Target, an Hpt domain-containing protein from Bdellovibrionota (possibly one domain of it): MQVPVELKIKYLSRRIQDIEKLKVSLDQGDYTLAVKLGHQVKGNAVTFDVPQIAFIGLEIEKAAKKQDKERVKILVEKMESAIANAQSSIHA

Starting nanobody, numbered sequentially rather than by an antibody scheme: DVQLQASGGGSVQAGGSLRLSCVASQNIDSFDFMGWYRQVPGSQRERVALIGRSIKIYAGSVEGRFTISRDNAKNSIYLQMNNLKPEDSAVYYCRAISDSFYWGQGTQVTVSS

Predicted starting complex, target first:
């Protein structure tokens, strides 16, 4: 099932907002947002036609449950870049 | 509605420099990303540089020569273009990206050999 491009745009923008909040919480040693974001993206990114993000979400969830801060930081930057590439490739 | 005003284009000889500016009609911290795209006739717009709160992304062909920056107080982003090549000649467009997309008017950059 494909979603309208307008919903994909809003989905991606909301994920950038989640990442900004996650970075703050991670610097404070709180992994709750990382687990939640990873789980959400793992479950719904394919629906929004961004399957490359779903795998990164799985890896974030796994790393955050282990409280592996450096791994979570690397994966969050990877997800941010993947979202930026997806957003910027839409020429609406 | 968001308006983006691009400026700073012009003609230079190869090896020269130009600095593009883009002023937004609102606080740019509200956007996910802003950036510069360029277009030559007959082609689609291509991403040149993108800037967010934490990351910058460059096209491979400009990396090391171009620098994107932002000034929140002036609601502006900039593109410093050094060591310009004839291949950099294009119309350059400013873009803002959030839950909506916005384009500025283009500014022409012409690099002569």
């Amino acid at each position: 099932m494909q979603v309208p491009v307008e919903l994909k745009i809003k989905y991606l923008s909301r994920r950038i907002q989640d990442i900004e909040k996650l970075k703050v919480s991670l610097d404070q040693g709180d992994y709750t947002l990382a687990v939640k974001l990873g789980h959400q993206v793992k479950g719904n990114a394919v629906t929004f036609d961004v399957p490359q993000i779903a795998f990164i979400g799985l890896e974030i969830e796994k790393a955050a449950k282990k409280q592996d801060k450096e791994r979570v930081k690397i994966l969050v930057e990877k997800m941010e870049s993947a979202i930026a590439n997806a957003q910027s490739s839409i020429h609406a | 509605d968001v308006q983006l005003q691009a400026s700073g284009g012009g003609s230079v000889q190869a090896g020269g420099s130009l600095r593009l500016s883009c002023v937004a009609s609102q606080n740019i911290d509200s956007f996910d990303f802003m950036g510069w795209y360029r277009q030559v006739p007959g082609s689609q717009r291509e991403r040149v540089a993108l800037i967010g709160r934490s990351i910058k992304i460059y096209a491979g062909s400009v990396e090391g020569r171009f620098t994107i920056s932002r000034d929140n107080a002036k609601n502006s982003i900039y593109l410093q273009m050094n060591n310009l090549k004839p291949e950099d000649s294009a119309v350059y467009y400013c873009r803002a990206i959030s839950d909506s997309f916005y384009w500025g008017q283009g500014t022409q950059v012409t690099v002569s050999s």

The site is a helical surface formed by target residues between Ile9 and Lys23 and between Glu80 and Ser89, together with the C-terminal loop, Ile90 to Ala92. The binder meets it with all three CDR loops and with framework residues Tyr37, Arg47 and Trp103. All structures and outcomes here are model predictions, and experiments might show otherwise.

Each variant is made from and compared with the parent, the best design so far. Swaps always refer to binder residues.

## Variant 1

Phe33Leu + Arg95Thr is predicted to be severely damaging, and the complex cannot be modelled reliably. In the parent, Phe33 (CDR1) rests on target Ile16, Ala84 and Gln87, while Arg95 (CDR3) hydrogen-bonds to the target backbone at Ser88 and Ile90. Leucine offers less surface, and threonine is probably too short to reach that backbone.

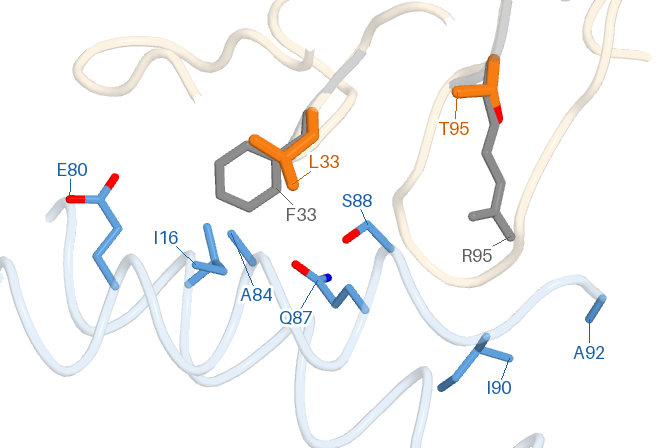
Phe33Leu + Arg95Thr laid onto the parent's pose near target Ile16, Ala84, Ser88 and Ile90, with old side chains gray, new ones orange and target residues blue. The close-ups each come from a single predicted structure, whose polar contacts are dashed; the text goes by what most predictions agree on, which may be fewer bonds.

## Variant 2

Leu50Phe + Ser54Leu comes out far behind in the prediction, with no dependable pose. In CDR2, the parent's Leu50 lies against target Ala84 and Ser88, and Ser54 hydrogen-bonds to target Lys23. A rigid ring may fit the first spot poorly, and leucine has no hydroxyl for the second.

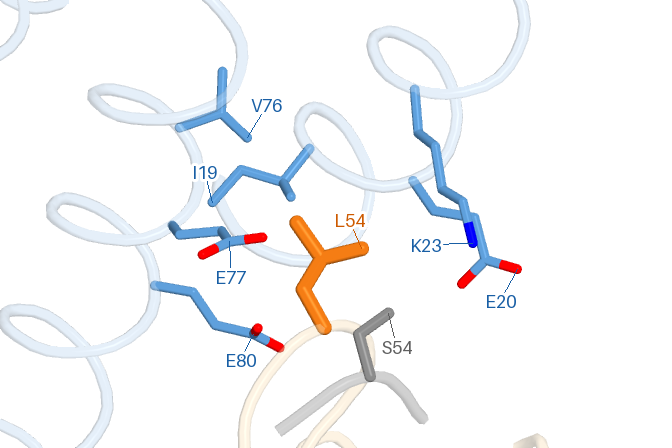
Ser54Leu near target Glu20, Lys23 and Glu80.

## Variant 3

Asp32Thr + Asp99Thr is predicted to be tolerated, with no clear gain, so the parent stays. Thr32 (CDR1) keeps the packing on target Ser13 and Ile16 and the hydrogen bond to Gln87, but loses the bond to Ser13. Thr99 (CDR3) settles against target Lys10, which the aspartate only grazed.

Elsewhere, binder Arg53 gains a salt bridge to target Glu20, binder Ser98 gains a backbone hydrogen bond with target Ser13, and binder Phe33 loses contact with target Gln87. These shifts may cancel out.

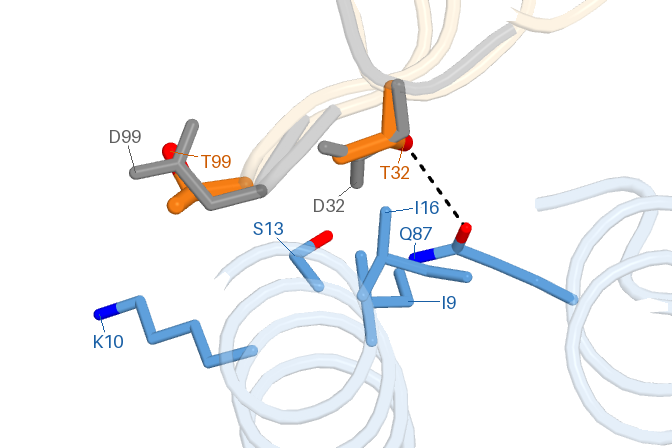
Asp32Thr + Asp99Thr near target Lys10, Ser13, Ile16 and Gln87.

## Variant 4

Arg53Ile + Phe101Trp is a much poorer predicted binder, and its placement is uncertain. The parent's Arg53 (CDR2) lies against target Glu20, whose charge isoleucine cannot complement. Phe101 (CDR3) packs on target Ile9, Ile90 and Ala92, a nonpolar patch where tryptophan may be too bulky.

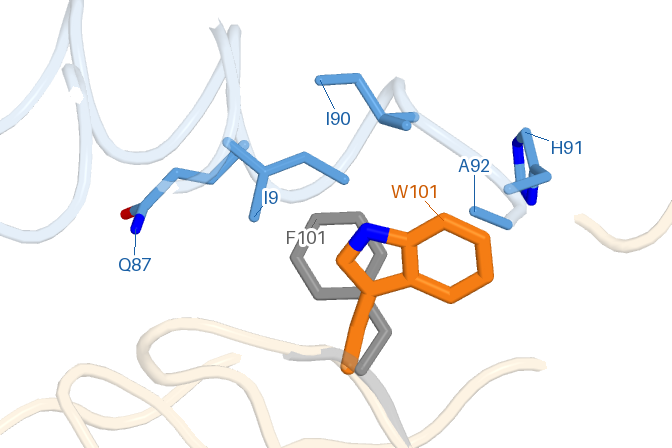
Phe101Trp laid onto the parent's pose near target Ile9, Ile90 and Ala92.

## Variant 5

Ser54Gly + Phe101Met is predicted to bind far worse and yields no trustworthy complex. Glycine removes the hydroxyl that bonds to target Lys23. Methionine keeps position 101 nonpolar, but a flexible chain may cover the patch less well than a ring.

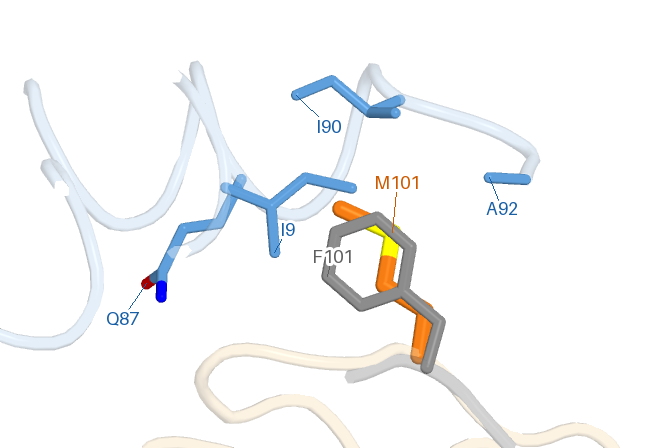
Phe101Met laid onto the parent's pose near target Ile9, Ile90 and Ala92.

## Variant 6

Arg53Lys + Phe101Leu is greatly inferior by the score, with the pose unresolved. Both swaps are conservative, keeping a positive charge for target Glu20 and a nonpolar group for target Ile9 and Ile90. Shape may therefore matter at one or both positions.

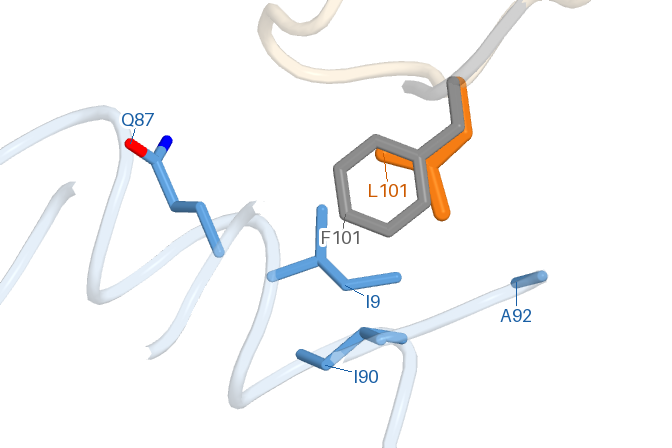
Phe101Leu laid onto the parent's pose near target Ile9, Ile90 and Ala92.

## Variant 7

For Ser98Phe + Phe101Lys, the prediction is heavily damaging. Phe98 (CDR3), like the serine before it, only skims target Ile9, Ser13 and Gln87. Lys101 retains contact with target Ile9 and Ala92 but loses Ile90. Placing a flexible, charged chain on this patch plausibly costs more than is gained from a new hydrogen bond between binder Ser54 and target Glu80.

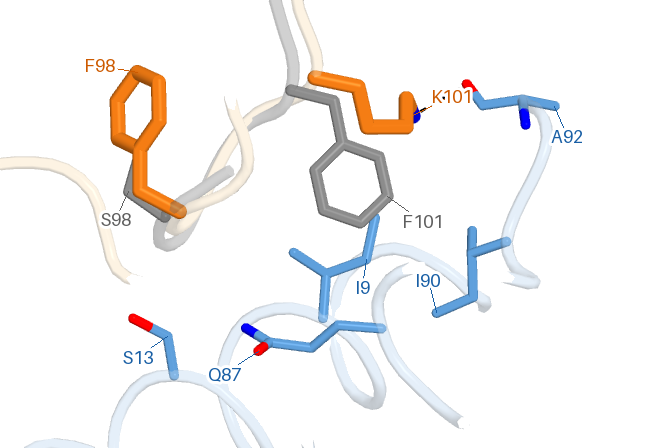
Ser98Phe + Phe101Lys near target Ile9, Ser13, Ile90 and Ala92.

## Variant 8

Phe33Tyr + Ile55Glu falls far behind in the prediction, leaving no reliable contacts to inspect. Tyrosine adds a hydroxyl to the ring that sits on target Ile16 and Ala84. The parent's Ile55 (CDR2) packs on target Glu80 and Ser81, so a glutamate there could meet charge repulsion.

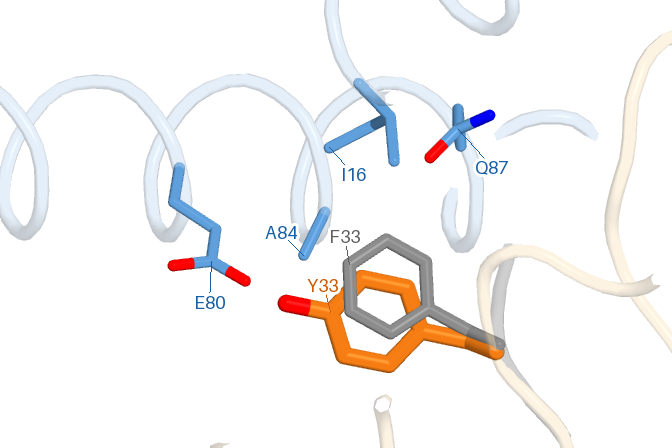
Phe33Tyr laid onto the parent's pose near target Ile16, Ala84 and Gln87.

## Variant 9

Arg53Pro + Phe101Leu is predicted to bind much worse, without a settled pose. Proline removes the charge facing target Glu20 and may distort CDR2. Leucine again replaces the ring at 101, but the paired swaps prevent assigning the loss to it.

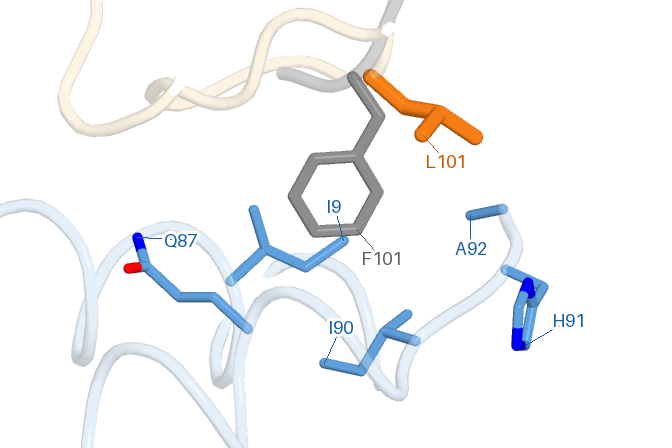
Phe101Leu laid onto the parent's pose near target Ile9, Ile90 and His91.

## Variant 10

Asp32Ser + Ile55Tyr is a far poorer predicted binder that cannot be placed with confidence. Serine may be too small to reproduce the contacts of Asp32 with target Ser13, Ile16 and Gln87, while tyrosine may crowd target Glu80 and Ser81.

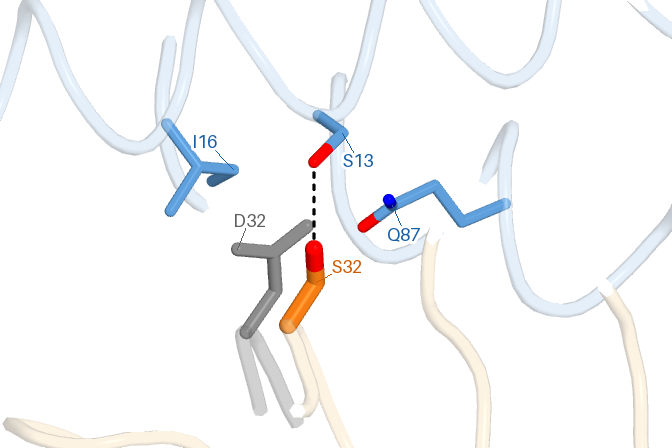
Asp32Ser near target Ser13, Ile16 and Gln87.

## Variant 11

Leu50Met + Phe101Tyr comes out behind in the prediction. Tyr101 preserves the old ring's contacts, and also packs on target Gln87 and hydrogen-bonds to its backbone. However, Met50 loses target Ala84, and binder Ile97 loses target Ser88. Weaker packing along this helix may outweigh the added bond.

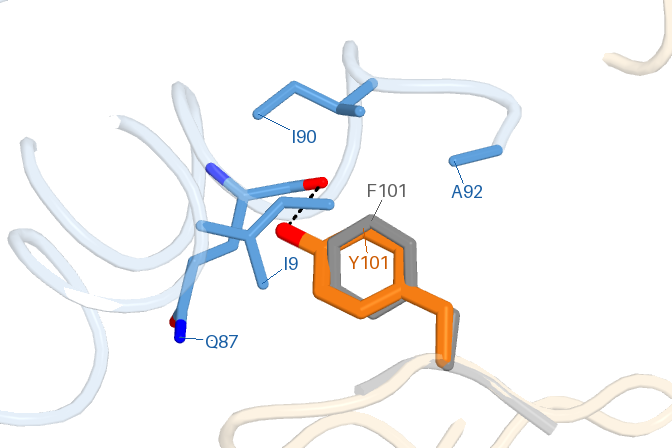
Phe101Tyr near target Ile9, Gln87, Ile90 and Ala92.

## Variant 12

Asp32His + Phe101His is predicted to be advantageous and becomes the parent. His32 keeps the packing on target Ser13 and Ile16 and the hydrogen bond to Ser13, but gives up the bond to Gln87. His101 now bonds to target Gln87 while still packing on Ile9 and Ile90, though no longer on Ala92. Binder Ser54 also gains a bond to target Glu80.

A compact ring with polar nitrogens plausibly suits a nonpolar patch bordered by glutamine, although neither swap can be credited alone.

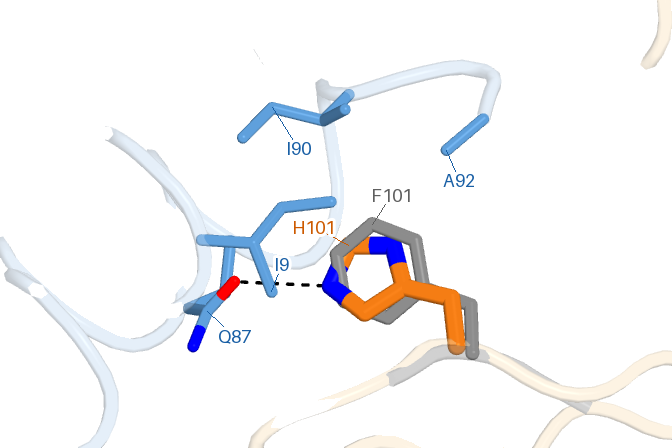
Phe101His near target Ile9, Gln87, Ile90 and Ala92.

## Variant 13

Ile57Leu + Ile97His is far inferior to the new parent by the score. Position 57 (CDR2) stays peripheral, and His97 (CDR3) packs on target Gln87 and Ser88 as isoleucine did. Binder Arg95 gains bonds to the target backbone at His91 and Ala92, and binder His101 adds packing on target Gln87. Binder Tyr37 loses its bond to the backbone of target Ser88, and binder Ser54 its bond to target Glu80. These mixed changes do not readily explain so large a drop.

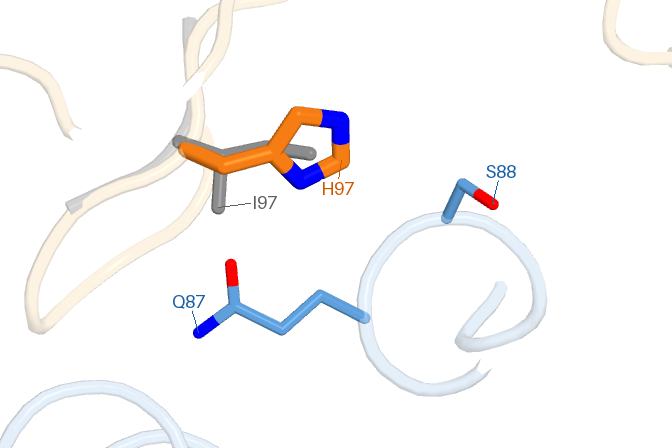
Ile97His near target Gln87 and Ser88.

## Variant 14

Leu50Asn + His101Arg is predicted to be strongly damaging, and no credible pose emerges. Asparagine puts a polar amide where leucine covered target Ala84 and Ser88. Arginine, like lysine earlier, brings a long charged chain that probably suits target Ile9 and Ile90 poorly.

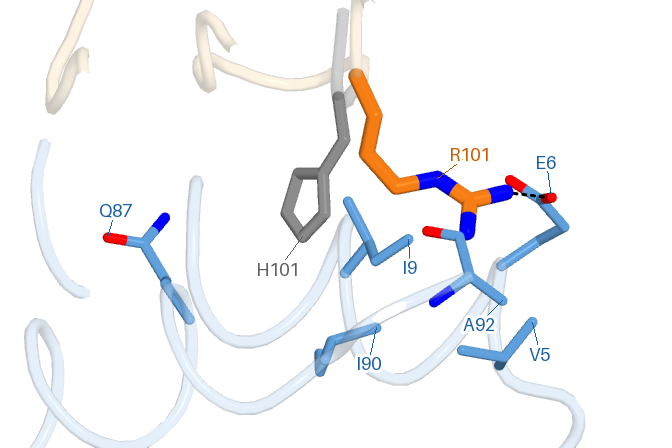
His101Arg near target Ile9, Gln87 and Ile90.

## Variant 15

Ile55Val + Ser100Arg is a better predicted binder and is carried forward as the parent. Val55 packs on target Glu80 just as isoleucine did, and Arg100 (CDR3), like serine, only brushes target Ile9. The contacts do not account for the gain.

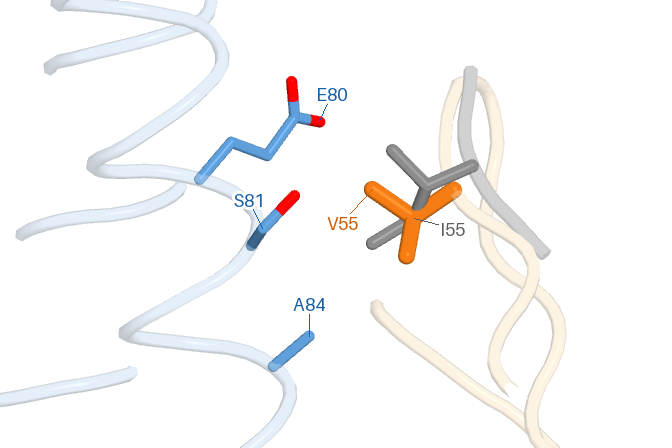
Ile55Val near target Glu80, Ser81 and Ala84.

## Variant 16

With Phe33Lys + Ile97Val, predicted binding is far worse and the pose is doubtful. Lysine substitutes a charge for the ring on target Ile16 and Ala84. Valine is one carbon smaller than isoleucine and may pack less fully on target Gln87 and Ser88.

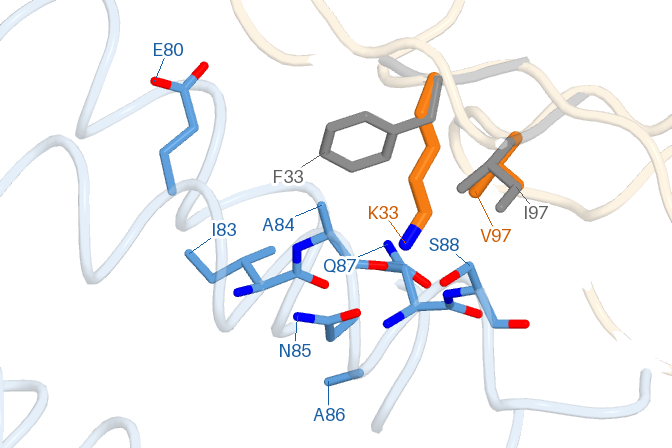
Phe33Lys + Ile97Val laid onto the parent's pose near target Ala84, Gln87 and Ser88.

## Variant 17

Ser54Arg + Ile97Val trails the parent widely in the prediction, with no convincing complex. Arginine replaces a small hydrogen-bonding partner of target Lys23 with a bulky group of like charge. The shorter side chain at 97 may also contribute.

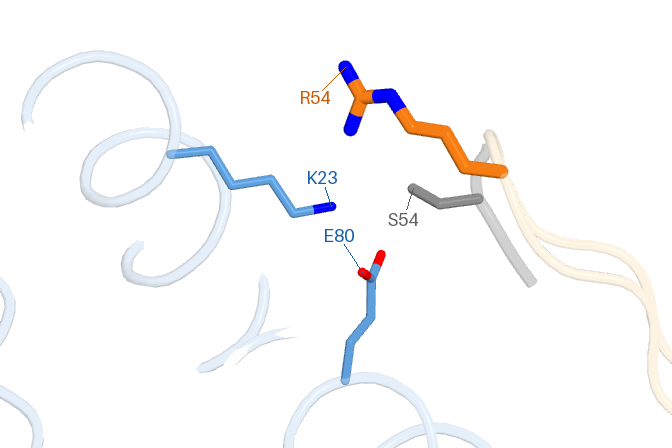
Ser54Arg laid onto the parent's pose near target Lys23 and Glu80.

## Variant 18

Phe33Pro + Arg53Asp is predicted to be highly damaging, and the binder adopts a different pose. Phe33's packing on target Ile16, Ala84 and Gln87 is lost, as is the salt bridge the parent's Arg53 makes with target Glu20. Pro33 instead lies on target Pro51, Gln52 and Phe55, with Asp53 near the like-charged target Glu59. Losing both the ring and the positive charge probably disfavors the original site.

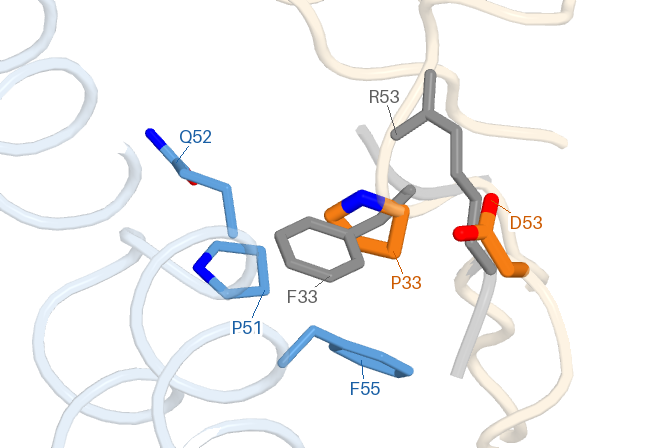
Phe33Pro + Arg53Asp near target Pro51, Gln52 and Phe55, with the old binder laid onto the new pose.

## Final design

The best design is variant 15, carrying Asp32His + Ile55Val + Ser100Arg + Phe101His. It is predicted to bind far better than the start, with a confidently modelled interface in which binder His101 also packs on target Ala92.

Final sequence: DVQLQASGGGSVQAGGSLRLSCVASQNIDSFHFMGWYRQVPGSQRERVALIGRSVKIYAGSVEGRFTISRDNAKNSIYLQMNNLKPEDSAVYYCRAISDRHYWGQGTQVTVSS

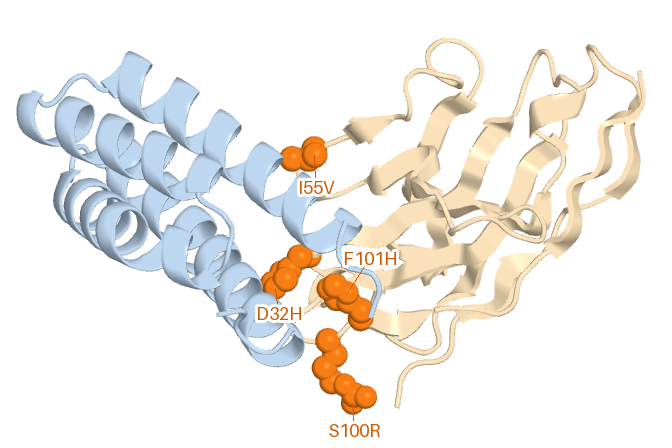
The final complex, with the target pale blue, the binder pale orange and side chains that differ from the start as orange spheres.

## What the target wants

Because every variant pairs two swaps, preferences at single positions are inferences. The predictions favor nonpolar packing along the target's Ala84 to Ser88 stretch, supplied by binder Phe33, Leu50 and Ile97. Around it, they favor arginine at binder position 53 for target Glu20, serine at 54 for target Lys23, and a compact branched residue at 55 against target Glu80.

Binder Tyr37, Arg95 and Trp103 hydrogen-bond to the target's C-terminal backbone, and binder Arg47 to target Asn85 and Ser88. All are retained, though only Arg95 is tested.

At binder position 101, the predictions favor a modest flat ring over target Ile9 and Ile90, with histidine also bonding to Gln87. At 32, histidine, aspartate and threonine each combine packing on target Ser13 and Ile16 with a hydrogen bond.

The predictions argue against flexible, charged or oversized side chains at 101, and against acidic or bulky ones at 55. They also disfavor replacing Phe33, Leu50, Arg53, Ser54 or Ile97, since every variant that does so comes out behind.